Designing a minibinder against ribosomal protein bS6

The target is bS6, a protein of the small ribosomal subunit, here from Chloroflexota.

Target sequence: MKNYELVFIVHPDLDENAFKDLVEKVKGWIVEAGGQVTKIDLWGKRRLAYLIRKQREGQYVLMHASMPSSACGVLERNLRFQEPVLRFLLTQQ

Starting binder, 67 residues: GPVLELKDGRVRVRPPPPNGSPAENRRSVRRALARFYRENSSLSPDSPYVRTAERLAAFFLGEPIPQ

Folding the sequences together gives this model.
Amino acid sequence: MKNYELVFIVHPDLDENAFKDLVEKVKGWIVEAGGQVTKIDLWGKRRLAYLIRKQREGQYVLMHASMPSSACGVLERNLRFQEPVLRFLLTQQ
Amino acid sequence: GPVLELKDGRVRVRPPPPNGSPAENRRSVRRALARFYRENSSLSPDSPYVRTAERLAAFFLGEPIPQ
Repeated sequence: MKNYELVFIVHPDLDENAFKDLVEKVKGWIVEAGGQVTKIDLWGKRRLAYLIRKQREGQYVLMHASMPSSACGVLERNLRFQEPVLRFLLTQQ
Repeated sequence: GPVLELKDGRVRVRPPPPNGSPAENRRSVRRALARFYRENSSLSPDSPYVRTAERLAAFFLGEPIPQ
């Protein structure tokens, strides 16, 4: 078990219910991999410093997670399939 | 407060202010990385903390993520 942080940017036009469902889905993948989410920071909508898929804004989410290092590849693959996720970065702390 | 900081054995990250223009936000992130280097100048360039800070900065800047 190691400590990770996941930061991801969500499409600005995703409605509140779909946004909440996406956050819960991401949490679910971490739990399914034998980990736990220890903190979630919803930073809200921000101006992006650079266009990502024609978007000038994005909704930022930061998650703190404890999970086995073997879970990283599966989590990242699952995130790549989520169309509303504009960009993500997983870092080991 | 700083966008990037090494504290309690972790690289802490905070969002730029919500009202900033893209140029102001890019400048803020670049200043934060420069400050991180100054405050942690004893770290090796290969340190996982330096690499994490550089990856986070690139992420917020929309730049290719360094390895």

The site is mostly strand surface. The target's V7, I9, W43, Y60, F88 and L89 offer hydrophobic side chains, with charged and polar E5, R46, R47, R87 and T91 nearby and a loop carrying A49. The binder meets it with its second strand, the following loop, both helices and its tail.

All structures and binding outcomes here come from computation, and none has been measured. Each variant is made from the best design so far, called the parent, and compared with it. Mutations always refer to the binder.

Does R10Q+P15W+R26W+R55N loosen the binder's hold on the target? Yes, the predicted hold is far weaker. In the parent, P15 lies against the target's W43 and R46, R26 hydrogen-bonds to the target's A49 backbone, and R10 and R55 rest on its Q93 and L89. The variant cannot be placed reliably, so any of these changes could be responsible.

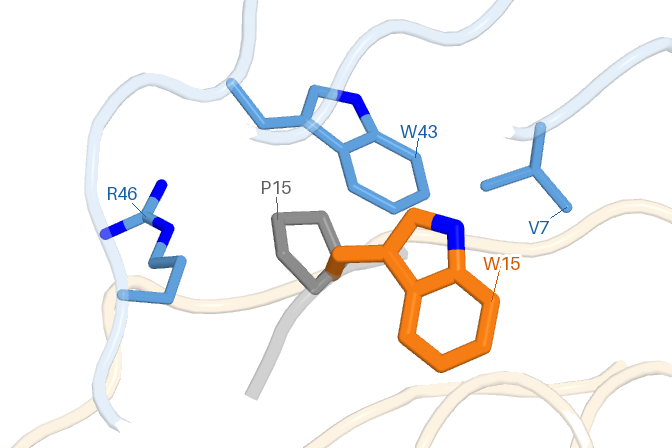
P15W overlaid on the parent's pose near V7, W43 and R46, with the old side chain gray, the new one orange and target residues blue. Only one of the repeated predictions is pictured each time, with dashes for its possible hydrogen bonds; some don't hold up in repeat predictions, and the text doesn't count them.

Would F60L+L61V+E63M+P64S make the binder better? Probably not; it looks far worse. F60, in the second helix, packs against the target's W43 and Y60, whereas leucine reaches only W43. The other mutated positions keep their contacts, so the lost aromatic packing is a plausible cause.

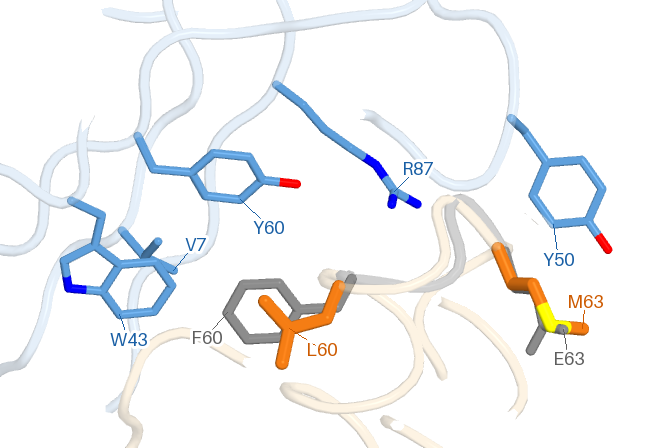
F60L and E63M beside the target's W43, Y60 and R87.

Does L56N+F60Q damage binding? It does; predicted binding suffers greatly. N56 keeps the target's L89 but loses T91, and Q60 trades packing on both aromatic rings for a hydrogen bond to the target's Y60. The binder's second strand also loses contacts. Polar amides seem poor substitutes on this hydrophobic helix face.

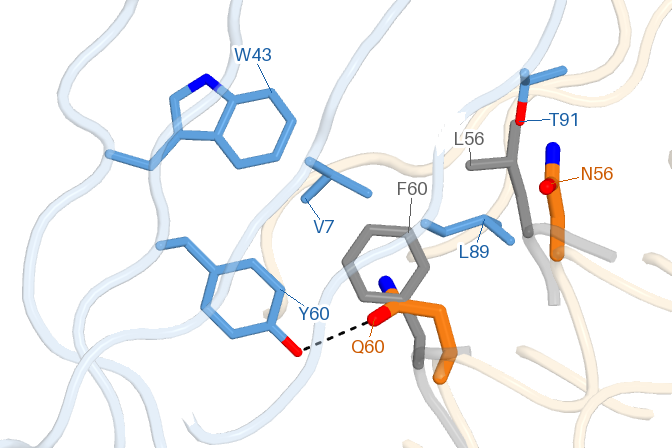
F60Q and L56N with the target's W43, Y60, L89 and T91.

Is P18F+T52D+F59I+F60Y an improvement or a regression? A large predicted regression, with no dependable pose. The parent's F59 nestles among the target's V7, I9, R87, F88 and L89, and isoleucine may fill that space poorly. The parent's contacts with the target's R46, T91, W43 and Y60 are also in play, so the cause stays open.

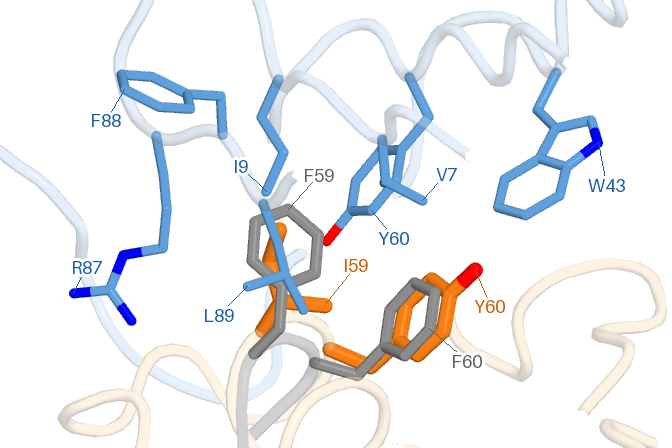
F59I and F60Y with the target's V7, I9, W43, Y60 and L89.

What does P15F+P16Q+P18Q+R26L do to binding? The model has it sharply reduced. F15 keeps the target's W43 but loses R46, which Q18 only grazes. In the first helix, leucine cannot replace the hydrogen bond from R26 to the target's A49. Removing three prolines may also loosen the loop.

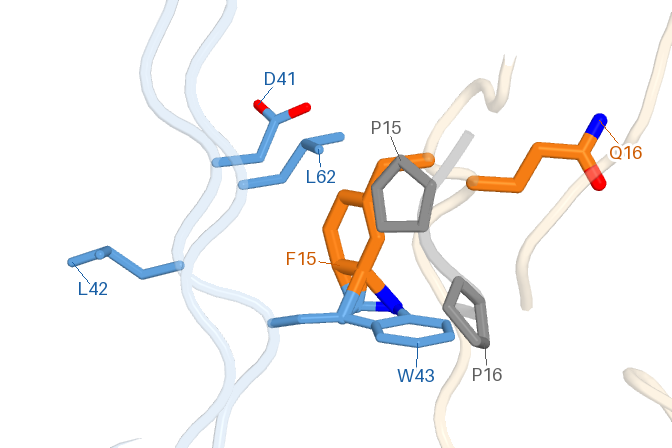
P15F and P16Q near the target's D41, L42, W43 and L62, with the old binder overlaid on the new pose.

Is binding preserved, improved or reduced after P15L+L56Q+A58M+E63D? Greatly reduced in the prediction, which finds no convincing pose. The parent's A58 and E63 bond to the target's R87 through their backbones, which other residues could do too. Changing P15 and the hydrophobic L56 may matter more, though neither is isolated.

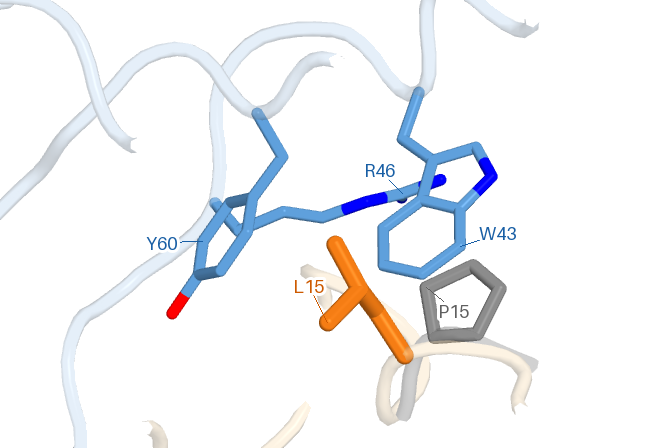
P15L overlaid on the parent's pose beside the target's W43, R46 and Y60.

Does V11L+P15A+P22K+L56Q weaken the binder's grip? Yes, the modelled grip is much weaker. L11 loses the backbone hydrogen bond to the target's Q93, and A15 loses R46. K22 and Q56 keep their partners, and the binder's V13 gains a bond to the target's E5, so the contacts only partly explain the drop.

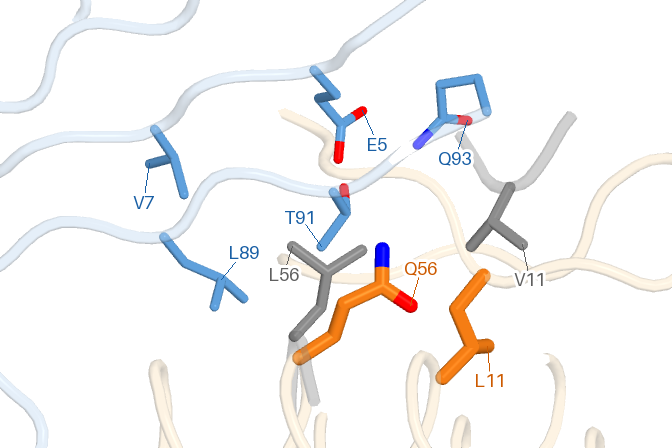
L56Q and V11L with the target's L89, T91 and Q93.

Would P2L+G20E+E39R+T52K make a better binder? Probably, yes. T52, in the second helix, simply packs on the target's T91. Lysine keeps that packing, adds a hydrogen bond to T91 and forms a salt bridge with the target's E5. The other mutations have little or no contact, so K52 is the likeliest contributor, even as the binder's V11, V13 and L56 lose some contacts. This variant becomes the parent.

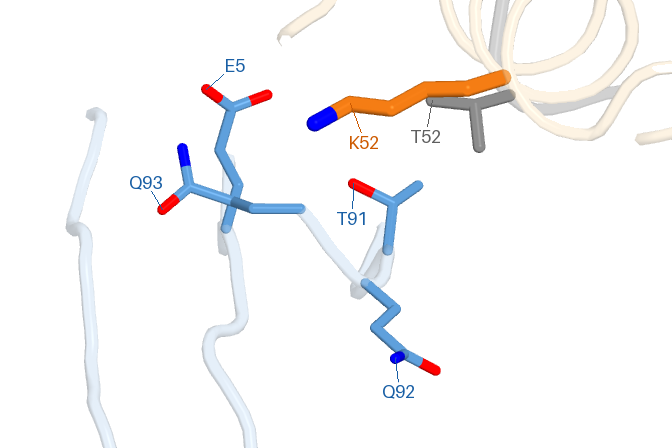
T52K beside the target's E5 and T91.

Is E20D+L56M+F59K+E63I harmful to binding? It is; predicted binding falls steeply, and the pose is uncertain. F59K puts a charge where a ring sat among the target's V7, I9 and L89. Burying a charge is costly, making this the leading suspect among the four mutations.

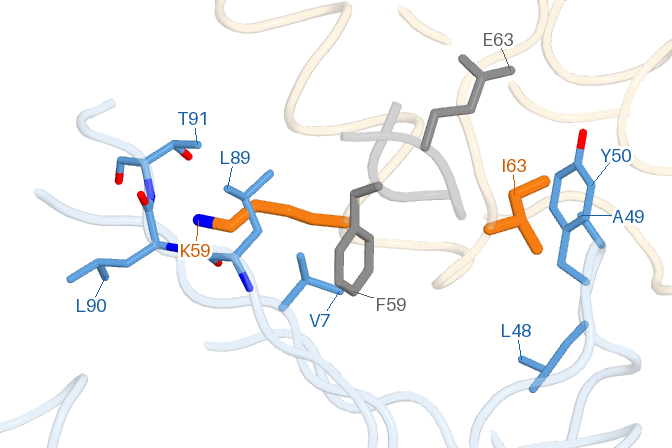
F59K and E63I overlaid on the parent's pose near the target's V7, Y50 and L89.

Against the parent, is V13N+R14F+R55Y+A58W a step forward or back? A long step back in the model, with no trustworthy placement. V13 had packed on the target's W43, and R55 on its L89. Asparagine may suit the tryptophan poorly, and new bulky rings may crowd the second helix.

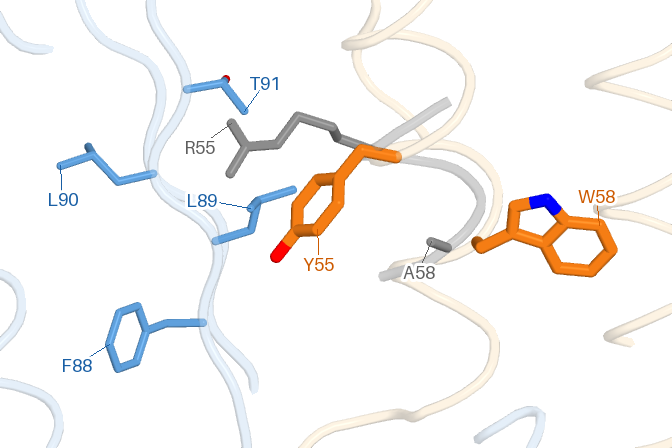
A58W and R55Y overlaid on the parent's pose along the target's F88, L89, L90 and T91.

What is the binding consequence of E20G+L56M? Reduced binding is predicted. Position 20 brushes the target's R47 either way, while M56 packs on its V7, which leucine only skims. The contacts do not explain the decline, though glycine may make the loop floppier and removes a negative charge near R47.

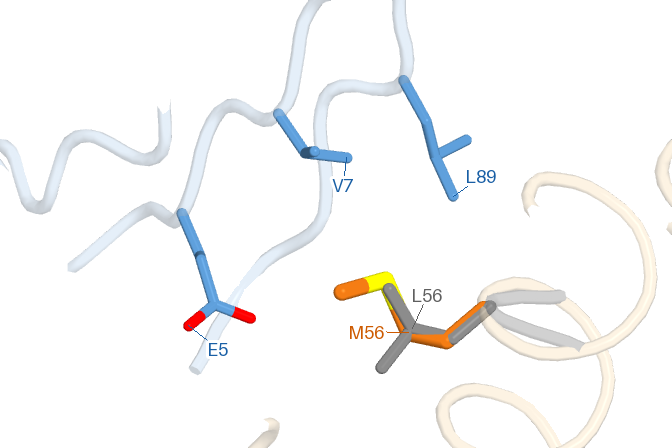
L56M with the target's E5, V7 and L89.

Does N25T+S42H preserve, improve or reduce binding? It improves predicted binding. In the first helix, T25 still packs on the target's A49 but gives up asparagine's hydrogen bond to the R47 backbone. H42 makes no lasting contact with the target. The interface offers no clear reason for the gain. Both mutations pass into the new parent.

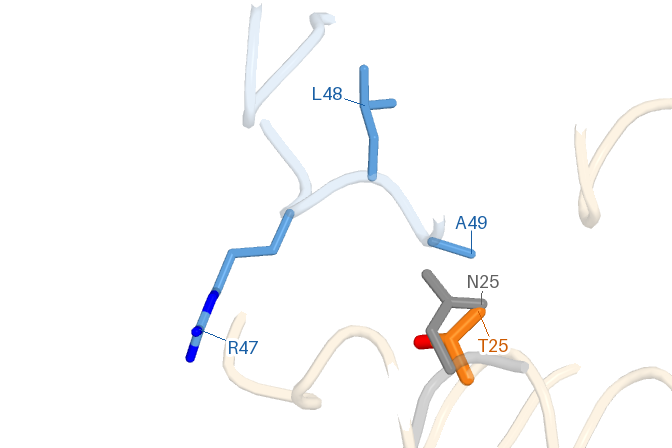
N25T beside the target's R47, L48 and A49.

Does P22V+F60M reduce how well the binder holds on? Yes, the computed hold is far weaker. V22 still meets the target's A49, and M60 its W43 and Y60. With the partners unchanged, the cause is unclear. Flexible methionine may fit less snugly than a flat ring, or proline may help shape the first helix.

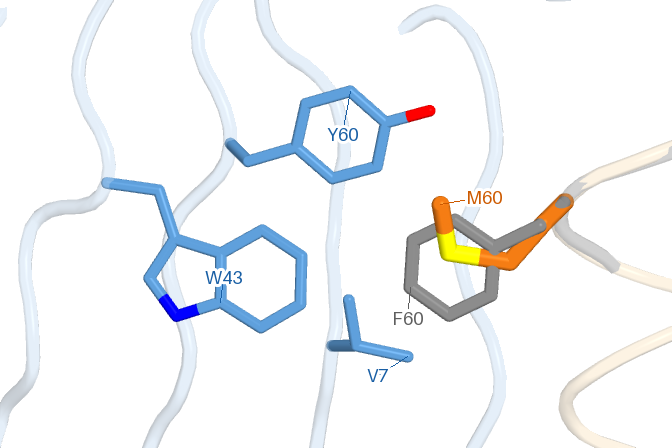
F60M with the target's V7, W43 and Y60.

Would N19A+R55V+F60Y+E63R improve the binder? Probably not; it looks much worse. Positions 55, 60 and 63 keep their partners, but A19 leaves the target's R47, and the binder's A58 loses its backbone bond to R87. Tyrosine's hydroxyl may fit poorly, valine favors helices less, and R63 brings positive charge near the target's R87. These possibilities cannot be separated.

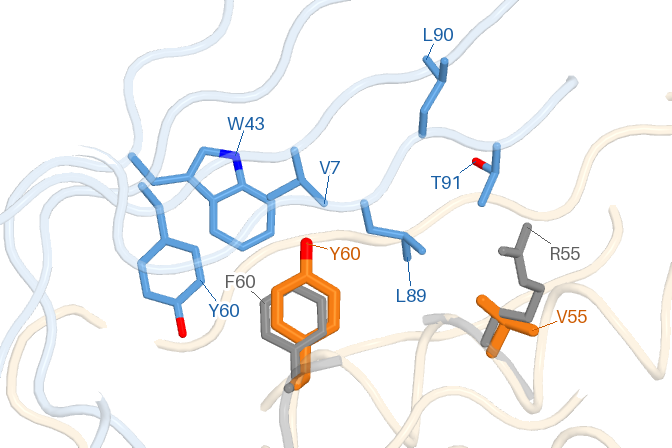
F60Y and R55V with the target's W43, Y60 and L89.

Does K52Q+F59H damage binding to the target? It does; modelled binding suffers badly, and no reliable pose emerges. Uncharged glutamine cannot form the salt bridge to the target's E5. Histidine keeps a ring at position 59, but a smaller, more polar one that probably suits the hydrophobic patch less well.

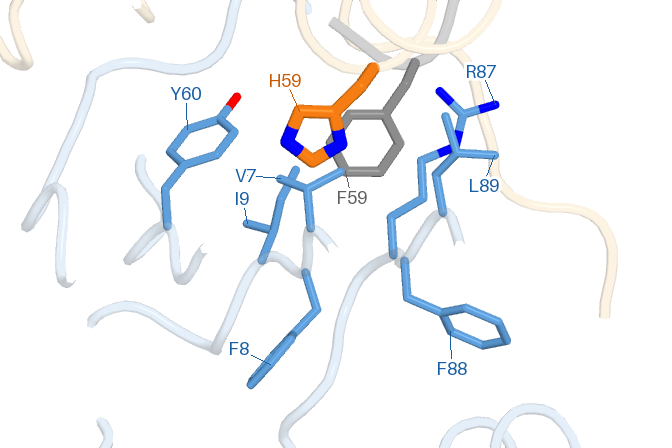
F59H overlaid on the parent's pose among the target's V7, I9, R87, F88 and L89.

Is P15F+P17D+P18F+K52T a gain or a loss? A large predicted loss. Both new phenylalanines pack on the target's W43 and R46, and D17 takes over from P16 in making a backbone bond to R46. T52, however, loses the salt bridge to the target's E5. The added packing may not repay that loss and a less rigid loop.

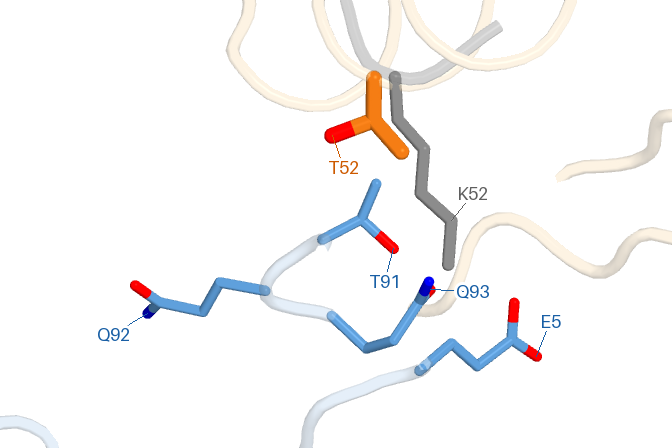
K52T beside the target's E5 and T91.

How does V3T+K7E+Y37K+P64A affect binding? Predicted binding is enhanced. The first three positions stay clear of the target, and A64 grazes its R87 as proline did. The only new encounter puts the binder's R12 near the target's like-charged K39, so the contacts do not account for the gain. This variant becomes the parent.

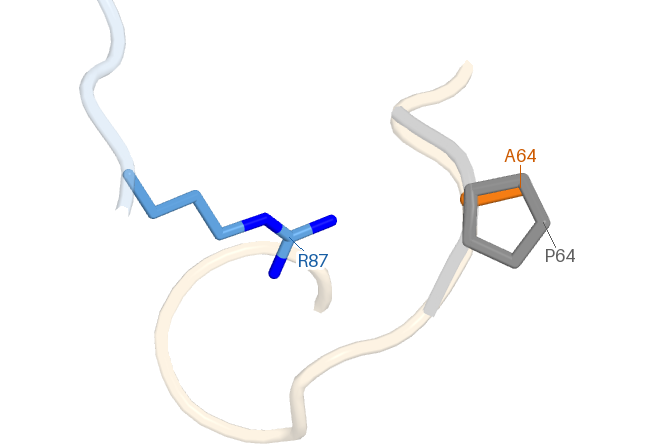
P64A beside the target's R87.

Is binding preserved, improved or reduced following L2F+E7K+T25N+K52T? Reduced, according to the model. T52 packs on the target's T91 but loses both the hydrogen bond to it and the salt bridge to E5. N25 packs more closely on the target's A49, and the binder's V11, P15 and L56 regain contacts, apparently without compensating. This again suggests a role for lysine, although it never changes alone.

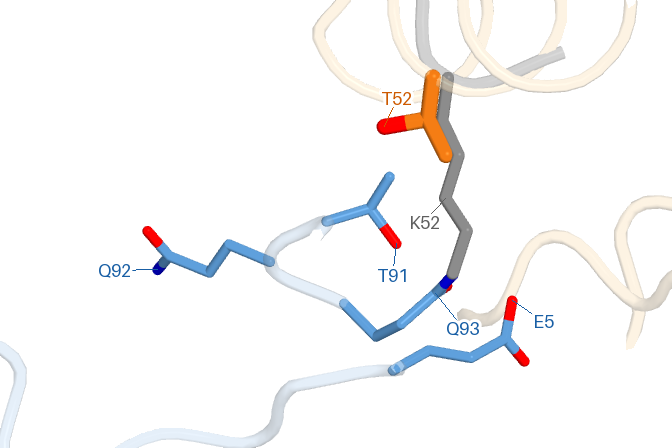
K52T with the target's E5, T91, Q92 and Q93.

The best design overall carries P2L+V3T+K7E+G20E+N25T+Y37K+E39R+S42H+T52K+P64A. It is predicted to bind far better than the starting binder, with a confidently modelled interface.

Final sequence: GLTLELEDGRVRVRPPPPNESPAETRRSVRRALARFKRRNSHLSPDSPYVRKAERLAAFFLGEAIPQ

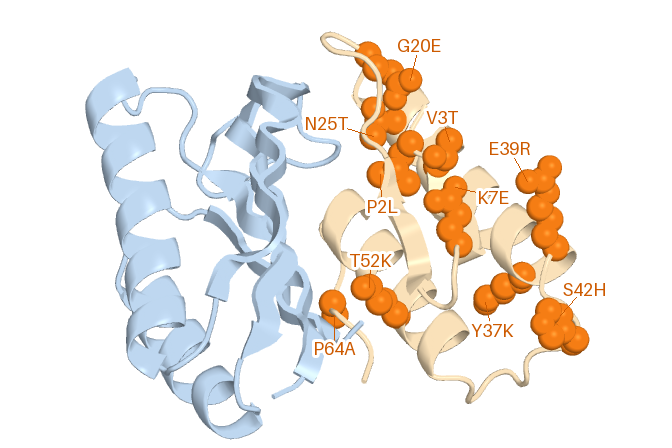
The final complex, with the target pale blue, the binder pale orange and side chains that differ from the start as orange spheres.

The predictions favor a binder whose second helix carries two phenylalanines: F59 against the target's V7, I9, R87, F88 and L89, and F60 against its W43 and Y60. They also favor lysine at position 52, long and positive enough to pair with the target's E5 while bonding to T91. Around these, the binder's V13 and proline-rich loop cover the target's W43 and R46, P22 and R26 hold its A49, R55 rests on its L89, and the backbone at positions 58 and 63 bonds to its R87.

The predictions discourage replacing either phenylalanine, even with another ring, putting a polar residue at position 56, removing the charge at 52, or exchanging the loop prolines at 15 and 18. Every variant changes several residues, so these preferences are inferences from recurring patterns. Extra contacts alone do not ensure better predicted binding, and positions away from the interface are worth exploring while its core stays intact.